# Minibinder design against mycothiol acetyltransferase

A glutamine on a surface helix of mycothiol acetyltransferase, from Pseudomonadota, lay at the center of the binding site, where the first and third helices of an 83-residue minibinder converged. The target sequence may represent a single domain. Every structure and effect described here was predicted, and none was measured.

Target: MSTLQVQRVDYLNENDAKALVFLLDAYAQDPMGGGEALKQEATERLCADMARIPGAASFIAWLDGQPIGLINCFEGYSTFKAKPLLNVHDIAVLDGHRGQGVGQALLQAAEAHALSRGCCKLTLEVLSGNAPAMQSYKRFGFEQYELDPAAGQAQFMQKWL

Starting binder: SEEDEEYNRRLDALLREYSRYMRLAFEARFSGKASPEEIDRYFDLAEQAAEGLQQLADEFSGANAEEARELANAFFDLLRRYR

Predicted complex (target, then binder):
């Protein structure tokens, strides 16, 4: 019987940090993750940098001691609710381990953490064309963000600096 | 399949129950108004949902049973950590 354990990452623990970088790098190389390995700088600095970000929290799914999935979260703030929120920035499960409940277990760990922090919601960004991810998030209870239905849907936009 | 549809229907219900009772437990805890017994009752209900996942794993086979068992184990671990 295999044993799945989802545990919070200690960014300053060498084994945890290596596992997190390994998983993120594997996802970055996946076609759905951009298709390129992480830069050397990212692999060396990620966990040290994240350790200094207030409200950063990450979890790793371990299957029989093997790191097979990650979730990276950052605490934000809902000004209208006057309460924190937890943004799920990355969630990824290694190829070969998908469709087995690992993503749901990672989301539940993030939710339990968010609840323990007094967060009023979880948030994430997802491509509307990614039907499997959309279905999985709706299954977990995510819904489209709408402030006023008549005003339309929020857009995720960026400007490079 | 018809068996997969029934499994997923029951899985979805248990996942939503677990999340609901975890939320209610923490709402009660942060309110400052709930007794320790009321908070513990919500965690008991979340635990019952996790036990339901274990029962689901016992009733089905193959990949469905493995998924339900792993989720149940993960949810028991979360209860142990946060309760």
């Amino acid at each position: 019987m295999s044993t799945l354990q989802v545990q919070r990452v200690d960014y300053l623990n060498e084994n945890d940090a290596k596992a997190l970088v390994f998983l993120l790098d594997a996802y970055a190389q996946d076609p759905m993750g951009g298709g390129e390995a992480l830069k050397q700088e990212a692999t060396e600095r990620l966990c040290a940098d994240m350790a200094r970000i207030p409200g950063a929290a990450s979890f790793i799914a371990w299957l029989d001691g093997q790191p097979i999935g990650l979730i990276n979260c950052f605490e934000g703030y809902s000004t209208f609710k006057a309460k924190p929120l937890l943004n799920v920035h990355d969630i990824a499960v290694l190829d070969g381990h998908r469709g087995q409940g690992v993503g749901q277990a990672l989301l539940q760990a993030a939710e339990a953490h968010a609840l323990s922090r007094g967060c009023c919601k979880l948030t994430l960004e997802v491509l509307s064309g990614n039907a499997p991810a959309m279905q999985s998030y709706k299954r977990f209870g995510f819904e489209q963000y709408e402030l006023d239905p008549a005003a339309g849907q929020a857009q995720f936009m960026q400007k490079w600096l | 399949s018809e068996e997969d549809e029934e499994y997923n229907r029951r899985l979805d219900a248990l996942l939503r129950e677990y999340s609901r009772y975890m939320r209610l437990a923490f709402e009660a805890r942060f309110s400052g108004k709930a007794s320790p017994e009321e908070i513990d009752r919500y965690f008991d209900l979340a635990e019952q949902a996790a036990e339901g996942l274990q029962q689901l794993a016992d009733e089905f086979s193959g990949a469905n049973a493995e998924e339900a068992r792993e989720l149940a184990n993960a949810f028991f671990d979360l209860l142990r950590r946060y309760r």

That glutamine was Q108. The site continued along its helix to S116, flanked by the target's N-terminal strand and R139. Each variant was built on and compared with the working design, the best so far, initially the starting binder.

## 1. E66D, E67Y, L71M

These helix 3 changes made predicted binding much weaker. Binder L71 had packed against target G101, Q104 and A105, whereas methionine kept only A105. Y67 lost glutamate's hydrogen bond to the target G101 backbone, and D66 made no steady contact. Looser packing at 71 may have contributed, though it was not tested alone.

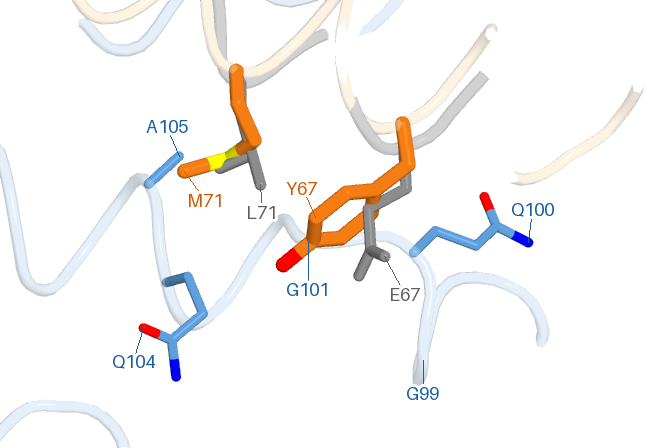
E67Y and L71M beside target Q100, G101, Q104 and A105, with old side chains gray, new ones orange and target residues blue. Dashes in these pictures mark polar contacts in a single prediction; the discussion ignores those that don't recur across predictions.

## 2. E67D, L78I, Y82W

The calculation strongly disfavored this helix 3 variant. Binder Y82 had covered target A112, H113 and S116, but tryptophan, perhaps too bulky, kept only S116. The shorter D67 lost target G101, while I78 preserved leucine's contacts with target Q108 and A109.

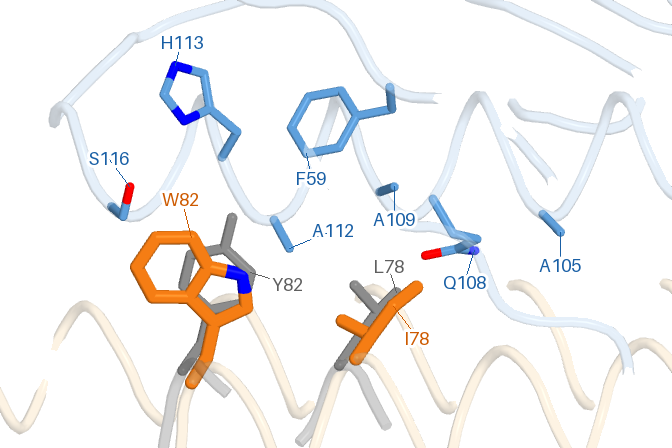
Y82W and L78I beside target Q108, A109, A112, H113 and S116.

## 3. F30G, L78V

Predicted binding was much weaker with this pair. Glycine removed the helix 1 ring that had rested on target S116 and G118. Valine lost target Q108 and only grazed A109 and A112. Both changes probably left less nonpolar surface buried.

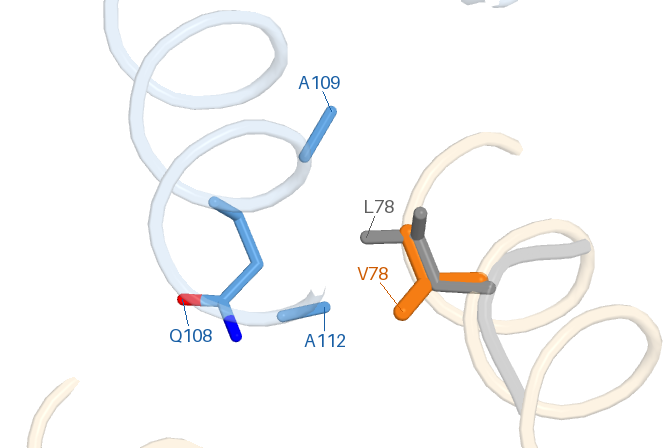
L78V beside target Q108, A109 and A112.

## 4. A74G, Y82F

This combination was heavily disfavored by the calculation. No reliable binding arrangement emerged, so new contacts could not be assessed. Binder A74 had only brushed target A105, but glycine may have destabilized helix 3. Phenylalanine removed the hydroxyl at 82.

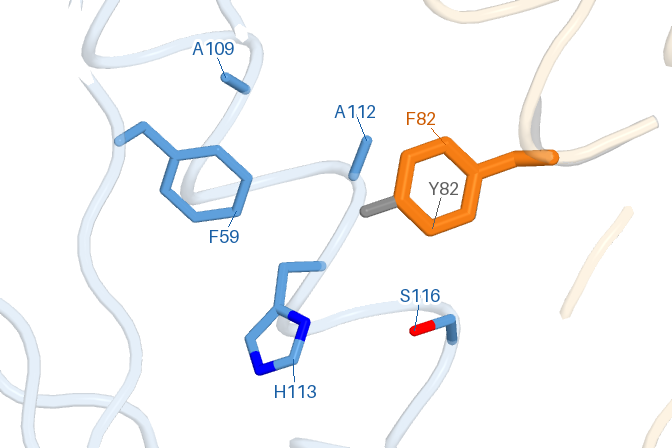
Y82F beside target A112, H113 and S116.

## 5. R16Q, F26L, A74S

Much weaker predicted binding followed these changes. In helix 1, F26 had covered target L115 and S116, while leucine met A112 and L115. Binder F30 also lost target S116, and Y82 lost H113, suggesting that the rings supported one another. Position 16 remained without steady contact, and S74 stayed marginal.

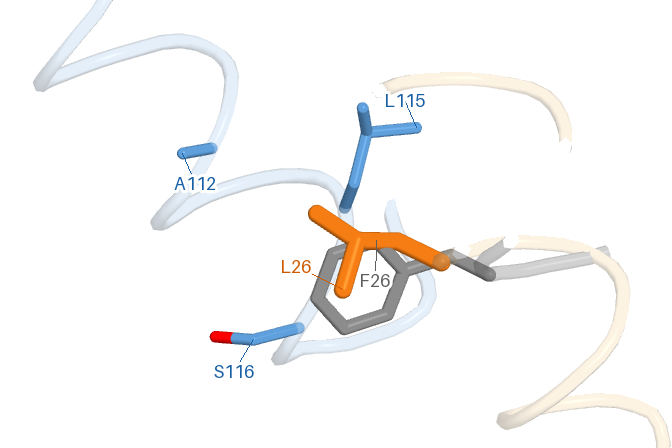
F26L beside target A112, L115 and S116.

## 6. L11A, Y82F

Predicted binding was weaker here. F82 kept tyrosine's packing partners, and A11, like leucine, scarcely reached target R139. Binder N8 and E67 lost hydrogen bonds, although E67 gained a salt bridge to R139. The contacts offered no clear cause. Y82F was compatible with a bound arrangement here, hinting that A74G contributed to variant 4's result.

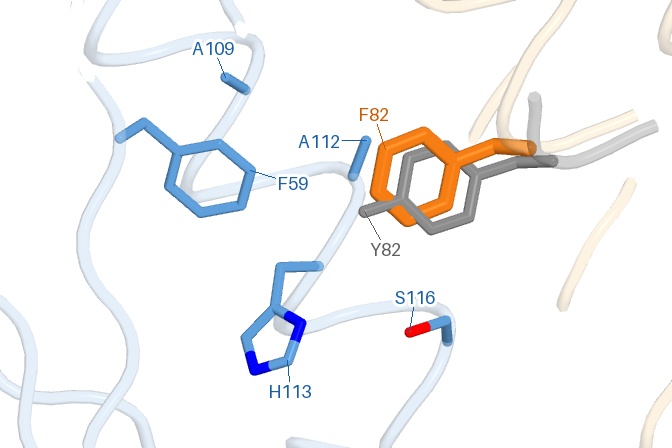
Y82F beside target F59, A112, H113 and S116.

## 7. D12N, E70R

These changes left predicted binding about the same. Binder N12 replaced a salt bridge to target R139 with a hydrogen bond. R70 kept target S2 and L4, gave up T3 and the L4 backbone bond, and reached Q100 and L63. Gains may have offset losses, and the working design was retained.

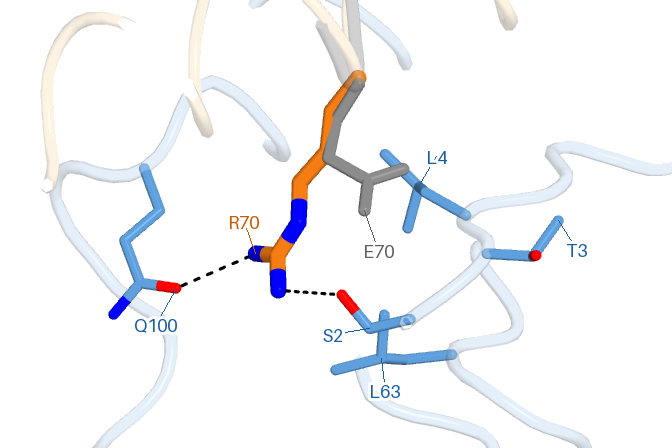
E70R beside target S2, T3, L4, L63 and Q100.

## 8. R16K, E67Q, R81Y

The calculation was essentially indifferent to this variant, which was not kept. Binder Q67 still packed against target Q100 and G101 but lost the backbone hydrogen bond. Y81 lost arginine's bond to the target V6 backbone, and position 16 stayed out of contact. New hydrogen bonds, from binder E66 to target S2 and binder Y82 to target H113, may have compensated.

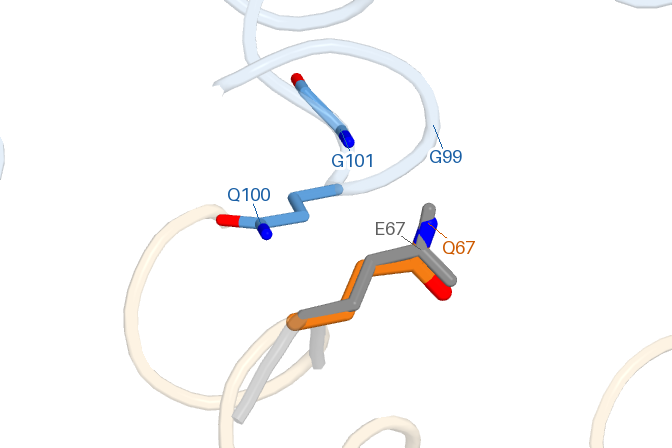
E67Q beside target G99, Q100 and G101.

## 9. L11P, E67I, L78F

Predicted binding became much weaker. The binder docked differently, with F78 against target Q66, I68 and H97 instead of Q108 and A109. Neither P11 nor I67 made steady contact. Proline may have disrupted helix 1, or phenylalanine may have overfilled leucine's space.

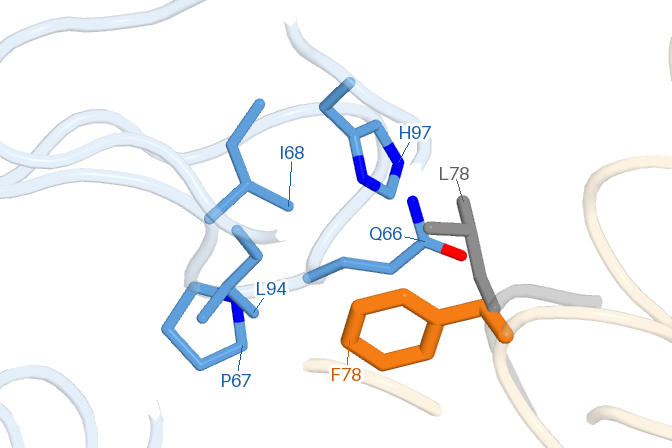
L78F beside target Q66, I68 and H97, with the old binder laid onto the new pose.

## 10. F26V, F30L

Replacing both helix 1 rings was strongly disfavored by the calculation. V26 kept only target L115, and L30 only S116. Binder S19 also lost target E111, and Y82 lost H113. The smaller side chains apparently could not span this end of the target helix.

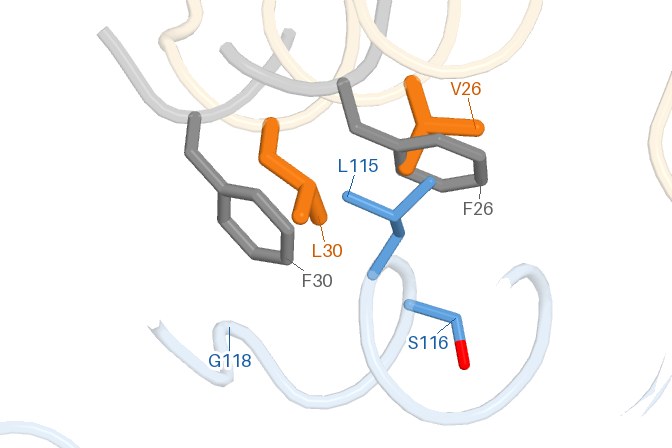
F26V and F30L beside target L115, S116 and G118.

## 11. R16D, E70R, Y82L

This variant had much weaker predicted binding. Its placement was too uncertain to assign contacts. E70R had been tolerated alongside D12N, so suspicion fell on the ring lost at binder position 82 or the charge reversal at 16.

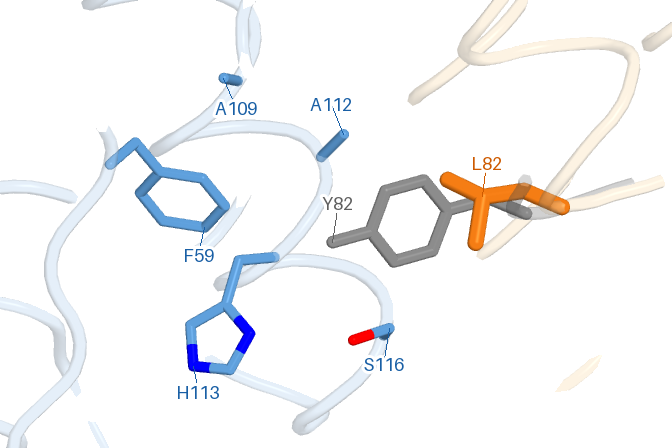
Y82L beside target A112, H113 and S116, with the variant laid onto the earlier design's pose.

## 12. S19R, L78H

The calculation disfavored this pair by a wide margin. It found no dependable complex. Binder S19 had hydrogen-bonded to target Q108 and E111, with L78 packed against Q108 and A109. Arginine may have crowded this central region, and polar histidine may have suited it poorly.

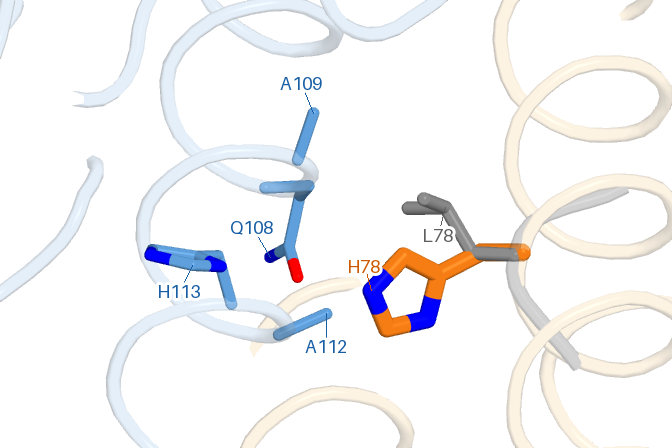
L78H beside target Q108, A109 and A112, with the variant laid onto the earlier design's pose.

## 13. L11F, E70N, N73Q

Predicted binding was stronger, and this variant became the working design. Binder F11 packed against target R139, which leucine had hardly reached; aromatic rings pair well with arginine's flat, charged group. N70 kept its packing on target L4, released S2 and T3, and moved its backbone hydrogen bond from L4 to Q100. Q73 just reached target L4, while binder E67 lost its bond to target G101. No change could be credited individually.

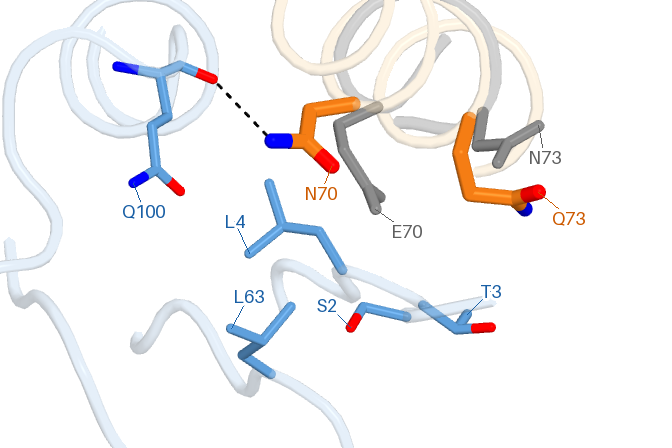
E70N and N73Q beside target S2, T3, L4 and Q100.

## 14. Y18F, R81Q

The calculation favored these changes, and both joined the working design. Binder R81 had sat near the like-charged target R8. Neutral glutamine plausibly relieved that repulsion, and it hydrogen-bonded to the target V6 backbone. F18 packed against target Q108 as tyrosine had. Binder Q73 gained bonds to the target S2 and L4 backbone and packing on T3, although binder N8 lost target R139.

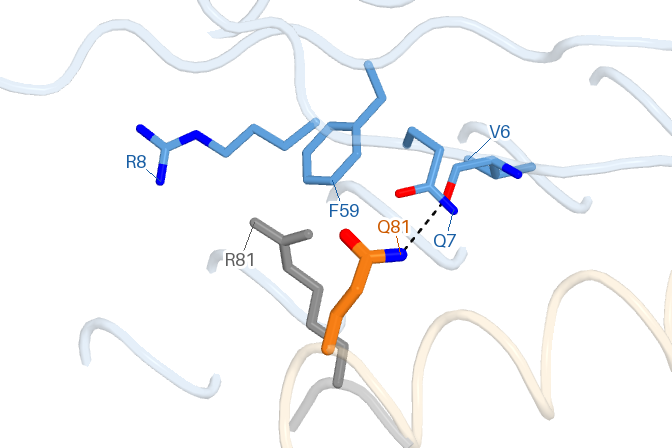
R81Q beside target V6, Q7 and R8.

## 15. F18E, Y82K

With these changes, predicted binding was much weaker. Binder E18 only skimmed target Q108. Y82 had packed against target F59, A112, H113 and S116 and hydrogen-bonded to H113, but lysine kept only A112. Binder S19 also lost target Q108. Flexible charged chains were probably poor substitutes for the rings, despite new contacts with target R139.

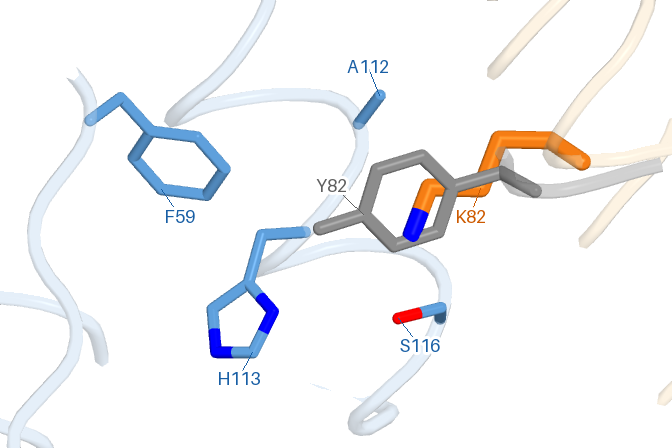
Y82K beside target F59, A112, H113 and S116.

## What the predictions favored

Variant 14 was the best design, carrying L11F, Y18F, E70N, N73Q and R81Q. Its interface was confidently modelled, and its predicted binding was much stronger than the starting binder's.

Final binder: SEEDEEYNRRFDALLREFSRYMRLAFEARFSGKASPEEIDRYFDLAEQAAEGLQQLADEFSGANAEEARNLAQAFFDLLRQYR

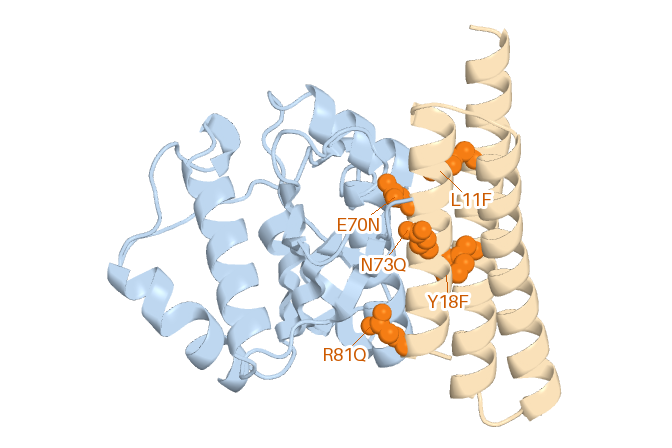
The final complex, with the target pale blue, the binder pale orange and side chains differing from the start as orange spheres.

The predictions favored a nonpolar core along the target helix: binder F26, F30 and Y82 around target A112 through G118, leucines at 71 and 78, and F18 and F75 against target Q108. Small, polar binder S19 supplied hydrogen bonds to target Q108 and E111.

At the edges, the calculation favored neutral amides at binder positions 70, 73 and 81, bonding to exposed target backbone, and an aromatic at 11 beside target R139. The neighboring D12 salt bridge appeared replaceable.

Because changes were always combined, the warnings remained inferences. The predictions argued against shrinking or charging the core rings, tryptophan at 82, replacing the core leucines, enlarging S19, placing glycine or proline in the helices, and leaving a positive charge near target R8.